The target was holo-[acyl-carrier-protein] synthase from Spiroplasma, an enzyme that attaches the phosphopantetheine arm to acyl carrier protein. Its site was a largely helical surface, flanked by loops and strands, and the binder was an antibody Fv.

Target sequence: MIKNVGIDIIQNKRIKLSTAFIQKVLSPAEIKQYATFFDKNAQRQFLAGRWAAKEALVKALESKLILNQVTICLKDDNNLHAEGLSLEQNELVHVSISHEREYSVGFAIFSTF

Starting antibody: VH: QVQLVQSGAEVAKPGTSVKLSCKASGYTSTNYIMQWVKQRPGQGLEWIGTIRPNKGYIGYAQKFQGKATLTADKSSKTVYMHLSSLASEDSAVYYCAREVINSEDIMEYWGQGTSVTVSS VL: DIVMTQSHLSMSTSLGDPVSITCKASQDVIFQVAWYQQKPGQSPRRLIYSAKKRDIGVPDRFTGSGAGTDFTFTISSVQAEDLAVYYCQQDFYSPYTFGGGTKLEIK

Predicted structure:
């Protein structure tokens, strides 16, 4: 049963690549991915996407998150998975990220079974 | 199980080029990076560059711009490094290393190294 | 480019003693430093990543610490098999530079 949804949109070019902001938003594993893009526009897009998805998670869960303790990973099933959340056994979260040239959108579904 | 197998030793004349390969065996996702590292005899490790084949992102150290070119063939799970205008300072062992970045726990694998000898 | 400086080219120690190897980055790399061990005739092996996270299968005697620009790699009790060259690498800003290496020797 879907309990809530969250969505957020962030303009990529508004992202500032400061160490303080990167460290606040991204987990250690995500910072590793961020660094491998080798292009600042791609780094802004990655950071914007992860930020948007985590803000979408905050809305869907209706609870505070420490953003850099949540890791959003692309797994071998080609789906994004959120790790580092404290969920009950009957709780599920789904996340998705989409990009345009200028924007990144994060989407989250919170459900129970 | 992922294994990295690098191409065999190369002996080349100055001014020529060589293409080294690094192939992952077994099933692997496309969400990995491959870094290339140079080590001259008795010397330290030197980062050449890194390629992310799925996204096509490539980064090089400045001293290897124009010297090294990284490419990937996703269908064969092989990453290549082309070294151009070979000189004596290019004689080294070249390592590839693969890093899986789809988890909180980051796993890294190294190839056995490829020796390149540039001799007149 | 970020310069990674290992101040000692070599260090001598006795079996069972602790040893610490330092690495200084020329600018803030947060905690994006890895430590590599290279034994004679072998490929490098990553021991530590993200300054303090031990790679899978790495013994507890190997630890890392630090953030920003100052990083330390420690072997709490040196074993005979720890004879190697140790390198730091930052992987936050391209190019991902290595330190010059520190050779660990046993007295």
């Amino acid at each position: 049963m879907i309990k809530n949804v969250g969505i957020d949109i962030i303009q990529n070019k508004r992202i500032k690549l400061s160490t303080a902001f990167i460290q606040k938003v991204l987990s250690p594993a995500e910072i590793k991915q961020y660094a491998t893009f080798f292009d600042k526009n791609a780094q802004r897009q990655f950071l914007a996407g992860r930020w948007a998805a985590k803000e979408a998670l905050v809305k869907a869960l209706e609870s505070k998150l420490i953003l850099n303790q949540v890791t959003i990973c692309l797994k071998d099933d080609n789906n994004l998975h959120a790790e580092g959340l404290s969920l009950e056994q009957n709780e599920l979260v789904h996340v998705s990220i989409s990009h345009e040239r200028e924007y990144s959108v994060g989407f989250a579904i919170f459900s129970t079974f | 199980q992922v294994q990295l197998v690098q191409s065999g030793a190369e002996v080349a004349k100055p001014g020529t080029s060589v293409k080294l390969s690094c192939k992952a065996s077994g099933y692997t996702s496309t969400n990995y990076i491959m870094q290339w590292v140079k080590q001259r005899p008795g010397q330290g490790l030197e980062w050449i560059g890194t390629i992310r084949p799925n996204k096509g992102y490539i980064g090089y150290a400045q001293k290897f711009q124009g010297k090294a070119t990284l490419t990937a063939d996703k269908s064969s799970k092989t990453v290549y490094m082309h070294l151009s205008s070979l000189a004596s300072e290019d004689s080294a062992v070249y390592y590839c290393a693969r890093e899986v970045i789809n988890s909180e726990d980051i796993m890294e694998y190294w190839g056995q190294g490829t020796s390149v000898t540039v001799s007149s | 480019d970020i310069v990674m400086t290992q101040s000692h080219l070599s260090m001598s120690t006795s079996l069972g003693d602790p040893v610490s190897i330092t690495c200084k980055a020329s600018q803030d790399v947060i905690f994006q430093v890895a430590w590599y061990q290279q034994k004679p005739g072998q490929s490098p092996r990553r021991l530590i990543y993200s300054a303090k996270k031990r790679d899978i299968g790495v013994p507890d005697r190997f630890t890392g610490s630090g953030a920003g620009t100052d990083f330390t790699f420690t072997i709490s009790s040196v074993q005979a098999e720890d004879l190697a060259v140790y390198y730091c690498q930052q992987d936050f800003y391209s190019p991902y530079t290595f330190g010059g290496g520190t050779k660990l020797e046993i007295k």

Numbering runs sequentially along each chain; H: and L: mark the antibody's heavy and light chains, and target residues have no prefix. Structures and outcomes were computed rather than measured, each effect resting on how a predicted interface was rated.

At the start, the light chain lay against the helical residues T19, Q23 and I31. Both chains surrounded F38, while H:E99 and L:D91 formed salt bridges with K32. Each variant was built on, and compared with, the best design so far, the incumbent.

We begin with H:Y27S + H:Y57W. H:Y27 had grazed D76, and H:Y57 had rested against F37 and A42. The variant ranked worse. The serine made no lasting contact, while the tryptophan kept the tyrosine's partners and added D39. A larger ring may have fitted this loop poorly, though losing H:Y27 could also have been responsible.

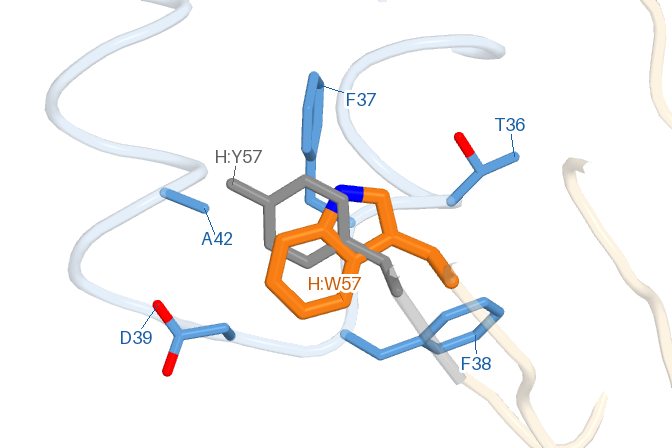
H:Y57W beside F37, D39 and A42, with the old side chain gray, the new one orange and target residues blue. Throughout, dashed lines are the polar contacts of just the one model drawn; a bond that most other predictions lack is treated as absent in the text.

Next came H:I33F + H:E104Q + H:I106K + L:I30P. The original residues had touched T36, T71, K32 and the T19/Q23 pair, respectively, with H:E104 also near the like-charged E83. Computed binding fell sharply, and no reliable complex emerged. A lysine beside K32 could have been repelled, and proline could have distorted the light-chain loop, but neither was tested alone.

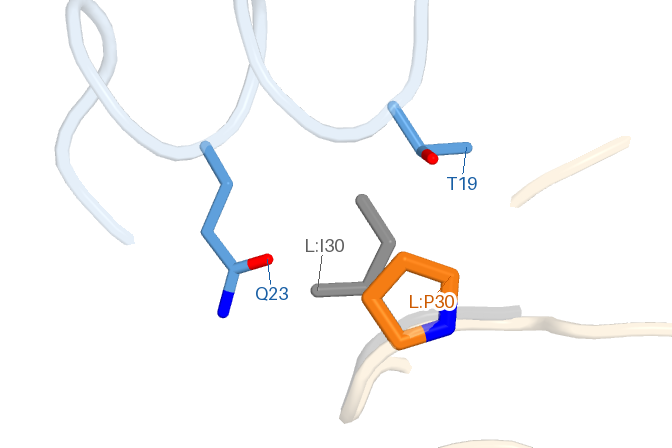
L:I30P near T19 and Q23, overlaid on the incumbent's pose.

L:Y96W changed a tyrosine in the third light-chain loop that had contacted A35 and F38 and hydrogen-bonded to the backbone of A35 and T36. This was a better predicted binder and became the incumbent. Tryptophan gave up those hydrogen bonds but lay against A35, T36 and F38, while H:N102 gained contact with L74. Broad aromatic coverage apparently suited this spot more than a hydroxyl did.

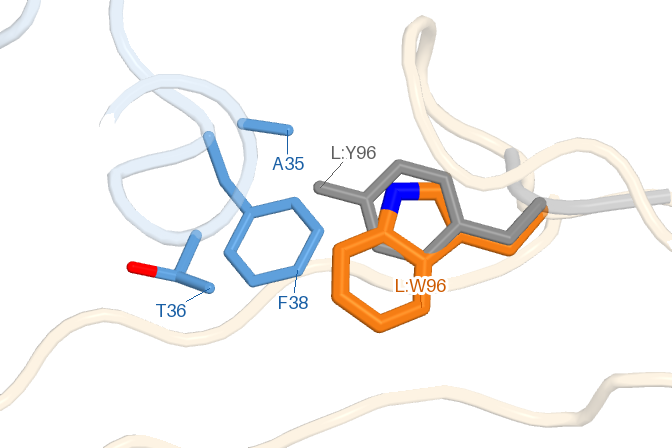
L:Y96W with A35, T36 and F38.

In H:T28I + L:Q32Y, the threonine had had no regular partner, and the glutamine had leaned on I31. The predicted effect was strongly negative, leaving the binding arrangement uncertain. Tyrosine may have been too bulky beside I31, although the heavy-chain substitution could not be excluded.

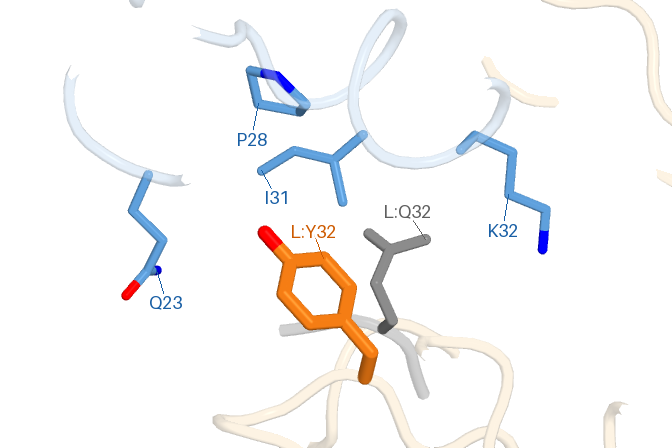
L:Q32Y among P28, I31 and K32.

H:I106F + L:Q32L revisited that glutamine and replaced the isoleucine touching K32. The pair outperformed the incumbent in silico and was carried forward. Phenylalanine reached both A29 and K32, and leucine kept the contact with I31, although H:N102 let go of L74. Either substitution may have improved the nonpolar fit along this helix, where even lysine offers a hydrocarbon stem to lie against.

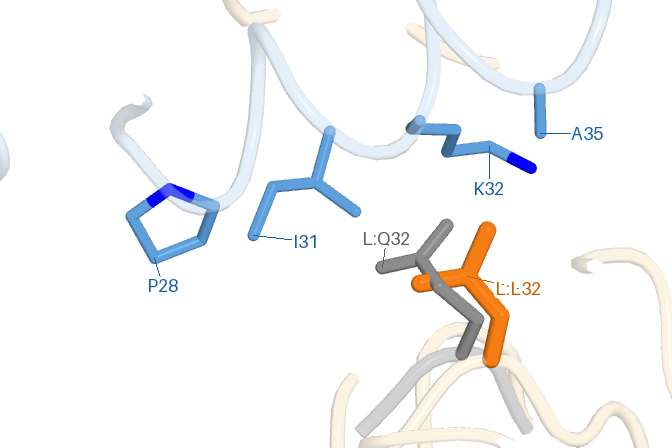
L:Q32L beside I31 and K32.

Then came H:S29G + H:I58A + H:E104S + L:I30N. H:S29 had hydrogen-bonded to D76, H:I58 had brushed F38, H:E104 had sat near E83, and L:I30 had covered T19 and Q23. The result was a poorer predicted binder. Glycine lost the D76 bond, while alanine and serine made only marginal contacts. Asparagine hydrogen-bonded to Q23 but left T19, as did L:F92. Those losses plausibly outweighed any relief of charge repulsion.

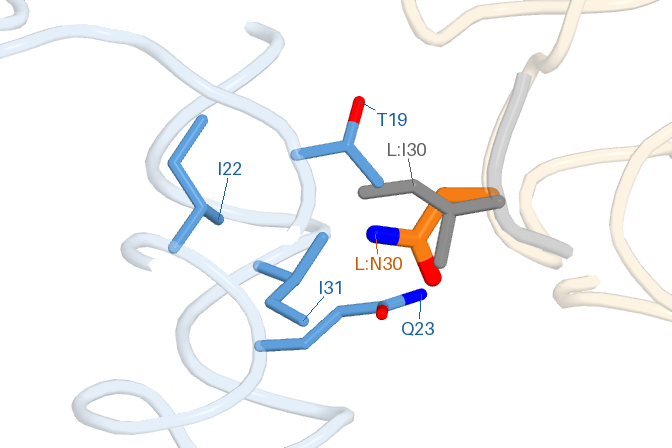
L:I30N with T19 and Q23.

H:N31F + H:G59L + L:D91V + L:F92Y altered heavy-chain residues that had skimmed L74 and F38, the aspartate paired with K32, and a phenylalanine set against T19, I31 and Y34. It ranked far worse, with no trustworthy placement of the antibody. Valine could not have maintained the salt bridge, and leucine in place of glycine may have crowded F38, but the cause remained unresolved.

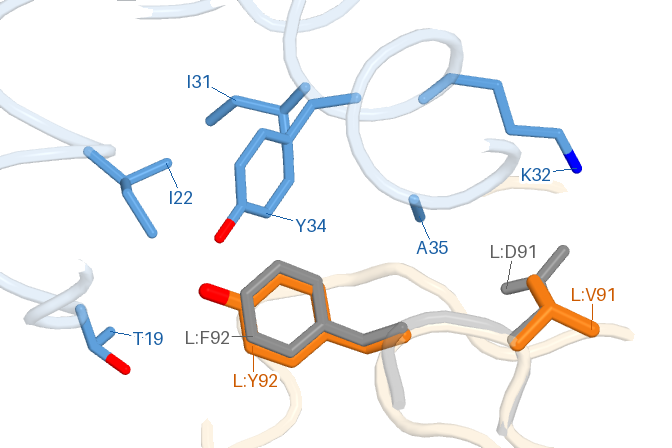
L:F92Y and L:D91V near I31, K32 and Y34.

With H:N31D + H:N54R + H:K55Y + H:I101L, the substitutions spanned all three heavy-chain loops. H:N31 had been at the fringe of L74, H:N54 and H:K55 had lacked stable partners, and H:I101 had contacted Q33. Computed binding went up, and this became the incumbent. Arginine lay along L74 and hydrogen-bonded to N78; leucine touched T36 and bonded to Q33 through its backbone. The aspartate and tyrosine made only glancing contacts, and L:F92 lost T19. Arginine's reach and leucine's different branching may both have helped.

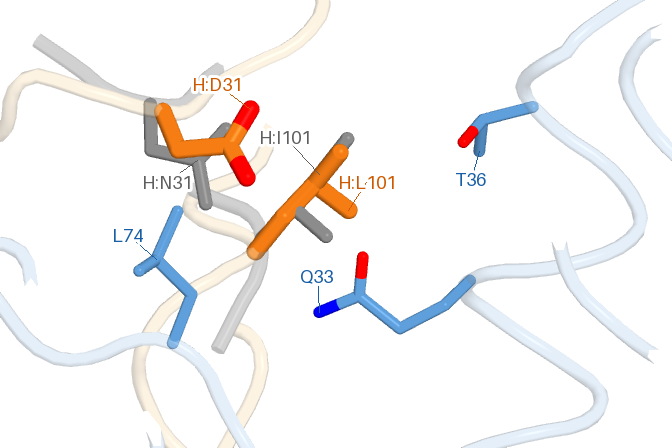
H:I101L and H:N31D with Q33, T36 and L74.

H:S103P + H:E104H replaced an unengaged serine and the glutamate near E83. The ranking hardly moved, so the incumbent stayed. Proline met C73, histidine hydrogen-bonded to E83, and L:F92 regained T19. However, the bonds from H:L101 to Q33 and from H:N102 to D76 disappeared, perhaps cancelling the gains.

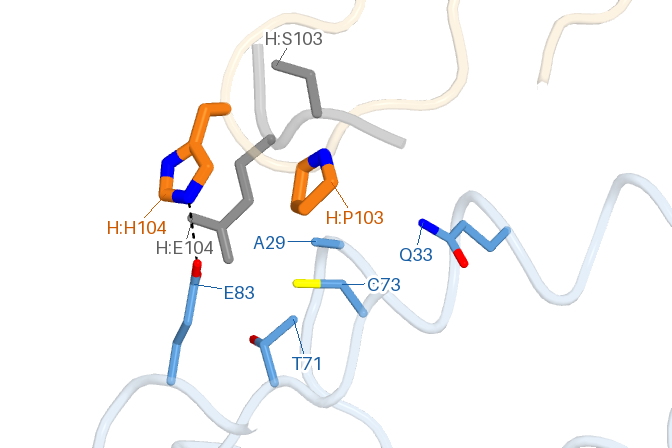
H:E104H and H:S103P near C73 and E83.

In H:I33M + H:F106Y + L:L32F + L:Y93R, the outgoing residues had contacted T36, the A29/K32 pair, the I31/K32 pair and, faintly, T19. This variant underperformed badly in silico, and its docking could not be trusted. An aromatic residue at L:32 had again accompanied a large drop, suggesting limited room there, though other substitutions were present both times.

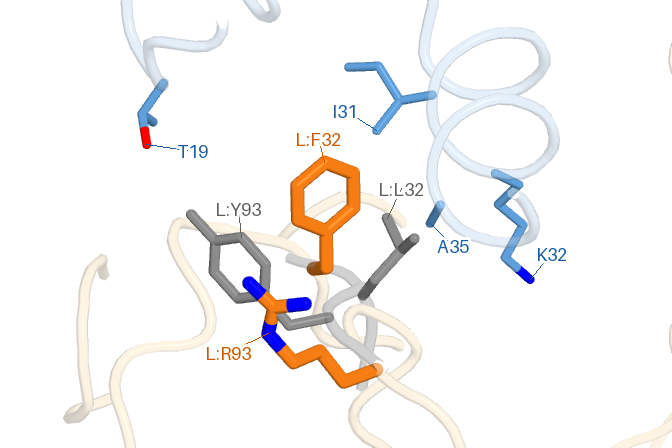
L:L32F and L:Y93R near T19, I31 and K32.

H:D105N removed a charge from a residue with no sustained target contact. The predicted effect was negligible, and the substitution was not kept. Asparagine was equally unengaged, so this charge seemed to matter little.

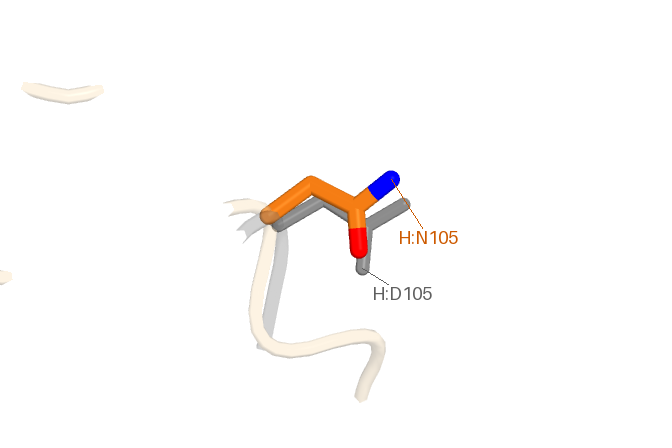
H:D105N, with no target residue close enough to be drawn.

H:E104Q neutralized the glutamate near E83, this time on its own. Computed binding stayed about level. Glutamine found no consistent partner, and H:N102 lost its bond to D76. Removing the apparent repulsion was not enough to displace the incumbent.

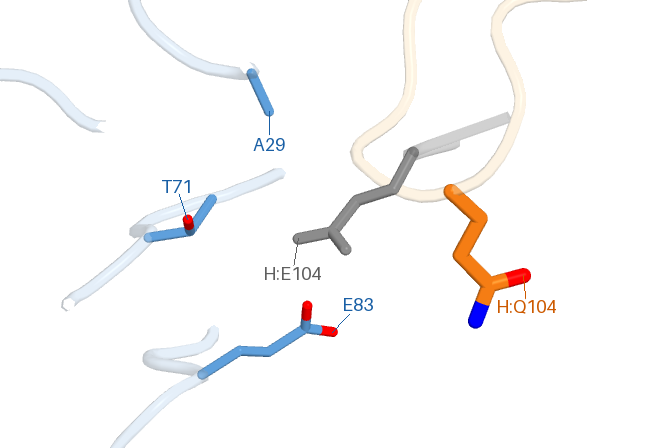
H:E104Q near A29, T71 and E83.

H:M34V + H:E104H changed the same glutamate along with a methionine that had no persistent target contact. It ranked about the same and was set aside. Histidine again bonded to E83, valine stayed out of the interface, and L:D28 picked up T19. The new hydrogen bond brought no evident predicted benefit in this setting.

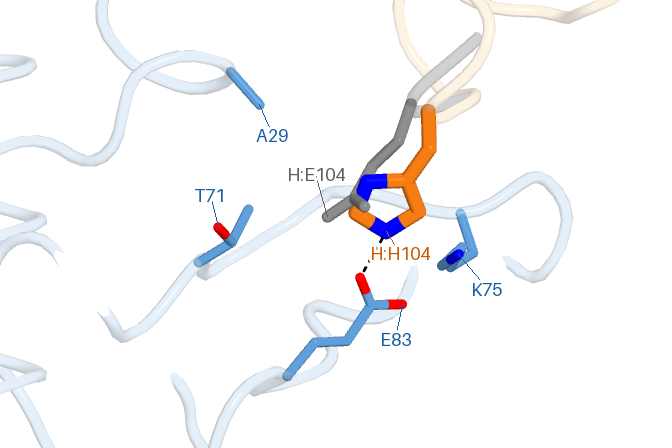
H:E104H with T71, K75 and E83.

H:S103P + H:M107S exchanged two residues that had made no dependable contact with the target. In silico it matched the incumbent without replacing it. Proline nestled against A29, T71 and C73, the new serine remained unengaged, and L:D28 gained T19. Meanwhile H:R54 lost L74, H:N102 lost D76 and L:W96 lost A35, so contacts seemed to have been traded.

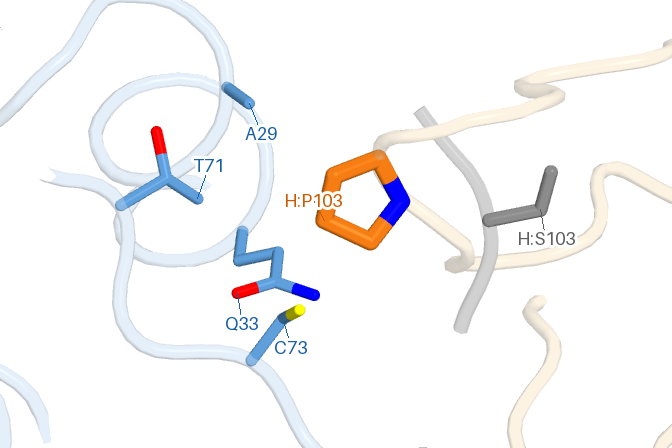
H:S103P against A29, T71 and C73.

H:Y57S + H:S103P + H:E104H + H:M107S combined those three changes in the third heavy-chain loop with replacement of the tyrosine lying on F37 and A42. The predicted effect was positive, making this the new incumbent. H:S57 hydrogen-bonded to the backbone of T36 and F38 while still touching F37. Proline and histidine engaged their earlier partners, and H:S107 stayed uninvolved. H:T30 gained a bond to D77 and H:R52 one to the Q33 backbone, although contacts with N78, D76 and A35 were lost.

A small hydroxyl side chain may have let the antibody approach the target's backbone more closely. Since the other substitutions had been neutral in pairs, H:Y57S was the likeliest contributor, but it was never isolated.

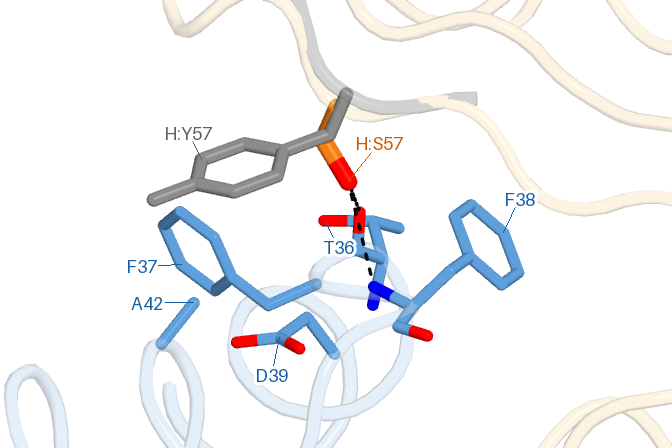
H:Y57S beside T36, F37 and F38.

L:Y49D + L:F92Y changed a framework tyrosine touching K32 and the phenylalanine against T19, I31 and Y34. Computed binding was essentially unchanged, and neither was retained. Aspartate formed a salt bridge with K32. Tyrosine kept I31 and Y34 and hydrogen-bonded to T19, while L:D28 lost its own hold on T19, possibly an even exchange. L:F92Y was thus tolerated here, suggesting that it had not by itself caused the earlier drop.

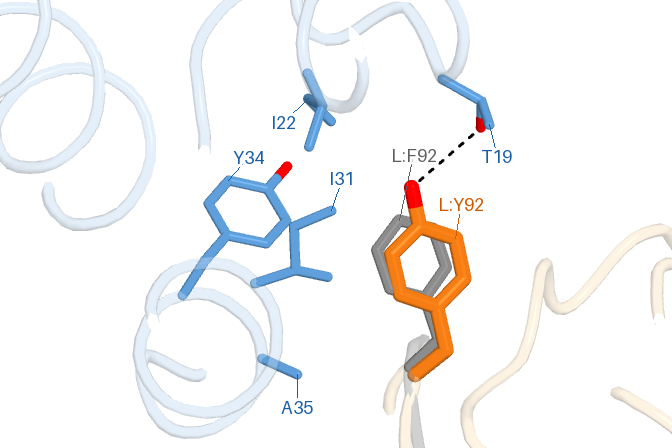
L:F92Y with T19, I31 and Y34.

H:D31N + H:Y55F + H:S57T + L:S94Q altered residues then touching L74, F37, the T36–F38 stretch and F38, respectively. The variant ranked worse. Asparagine bonded to the L74 backbone, phenylalanine shifted to L74, and glutamine bonded to the backbone of A35 and T36. But threonine lacked serine's backbone bonds, and H:W47 and H:T50 both lost F38. Despite further new bonds around K75 and D76, loosening the enclosure of F38 may have been the greater cost.

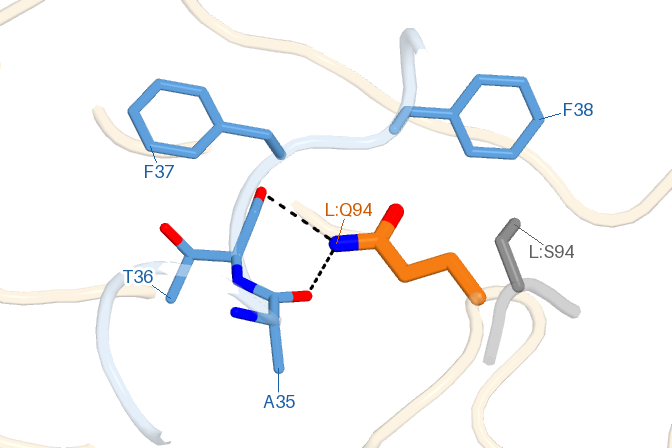
L:S94Q near A35, T36 and F38.

The best design overall was therefore the incumbent carrying H:N31D + H:N54R + H:K55Y + H:Y57S + H:I101L + H:S103P + H:E104H + H:I106F + H:M107S + L:Q32L + L:Y96W. It was a far better predicted binder than the starting antibody, with a confidently modelled interface.

Final antibody: VH: QVQLVQSGAEVAKPGTSVKLSCKASGYTSTDYIMQWVKQRPGQGLEWIGTIRPRYGSIGYAQKFQGKATLTADKSSKTVYMHLSSLASEDSAVYYCAREVLNPHDFSEYWGQGTSVTVSS VL: DIVMTQSHLSMSTSLGDPVSITCKASQDVIFLVAWYQQKPGQSPRRLIYSAKKRDIGVPDRFTGSGAGTDFTFTISSVQAEDLAVYYCQQDFYSPWTFGGGTKLEIK

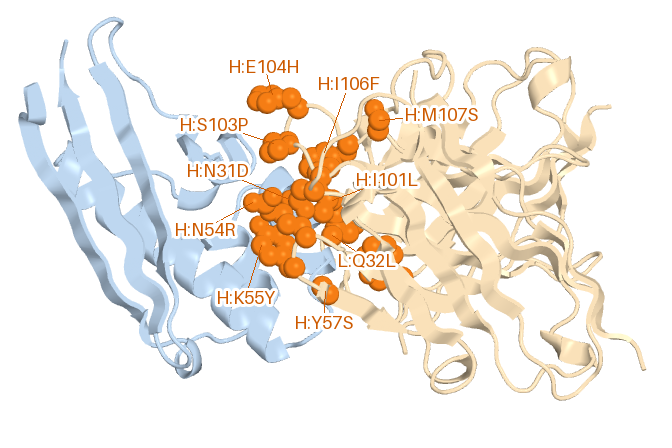
The whole final complex, with the target pale blue, the antibody pale orange and side chains that differ from the start shown as orange spheres.

What, then, did this target want? The predictions favored close coverage of T36, F37 and F38. Tryptophan at L:96 had the most direct support, enclosing F38 together with H:W47, H:T50 and L:S94, while H:R52 and a small serine at H:57 supplied hydrogen bonds. Along the helices, they favored nonpolar side chains: isoleucine at L:30, leucine at L:32 and H:101, phenylalanine at H:106 and an aromatic ring at L:92, with the acidic H:E99 paired to K32. A long arginine at H:54 reached L74 and D77. Proline at H:103 and histidine at H:104 fitted the strands, but gave no predicted gain as a pair.

The predictions argued against aromatic bulk at L:32, tryptophan or threonine at H:57, lysine facing K32, and giving up L:I30 or L:D91, though each warning came from combined substitutions. Extra hydrogen bonds and salt bridges often left computed binding no better, particularly when established contacts were lost in exchange.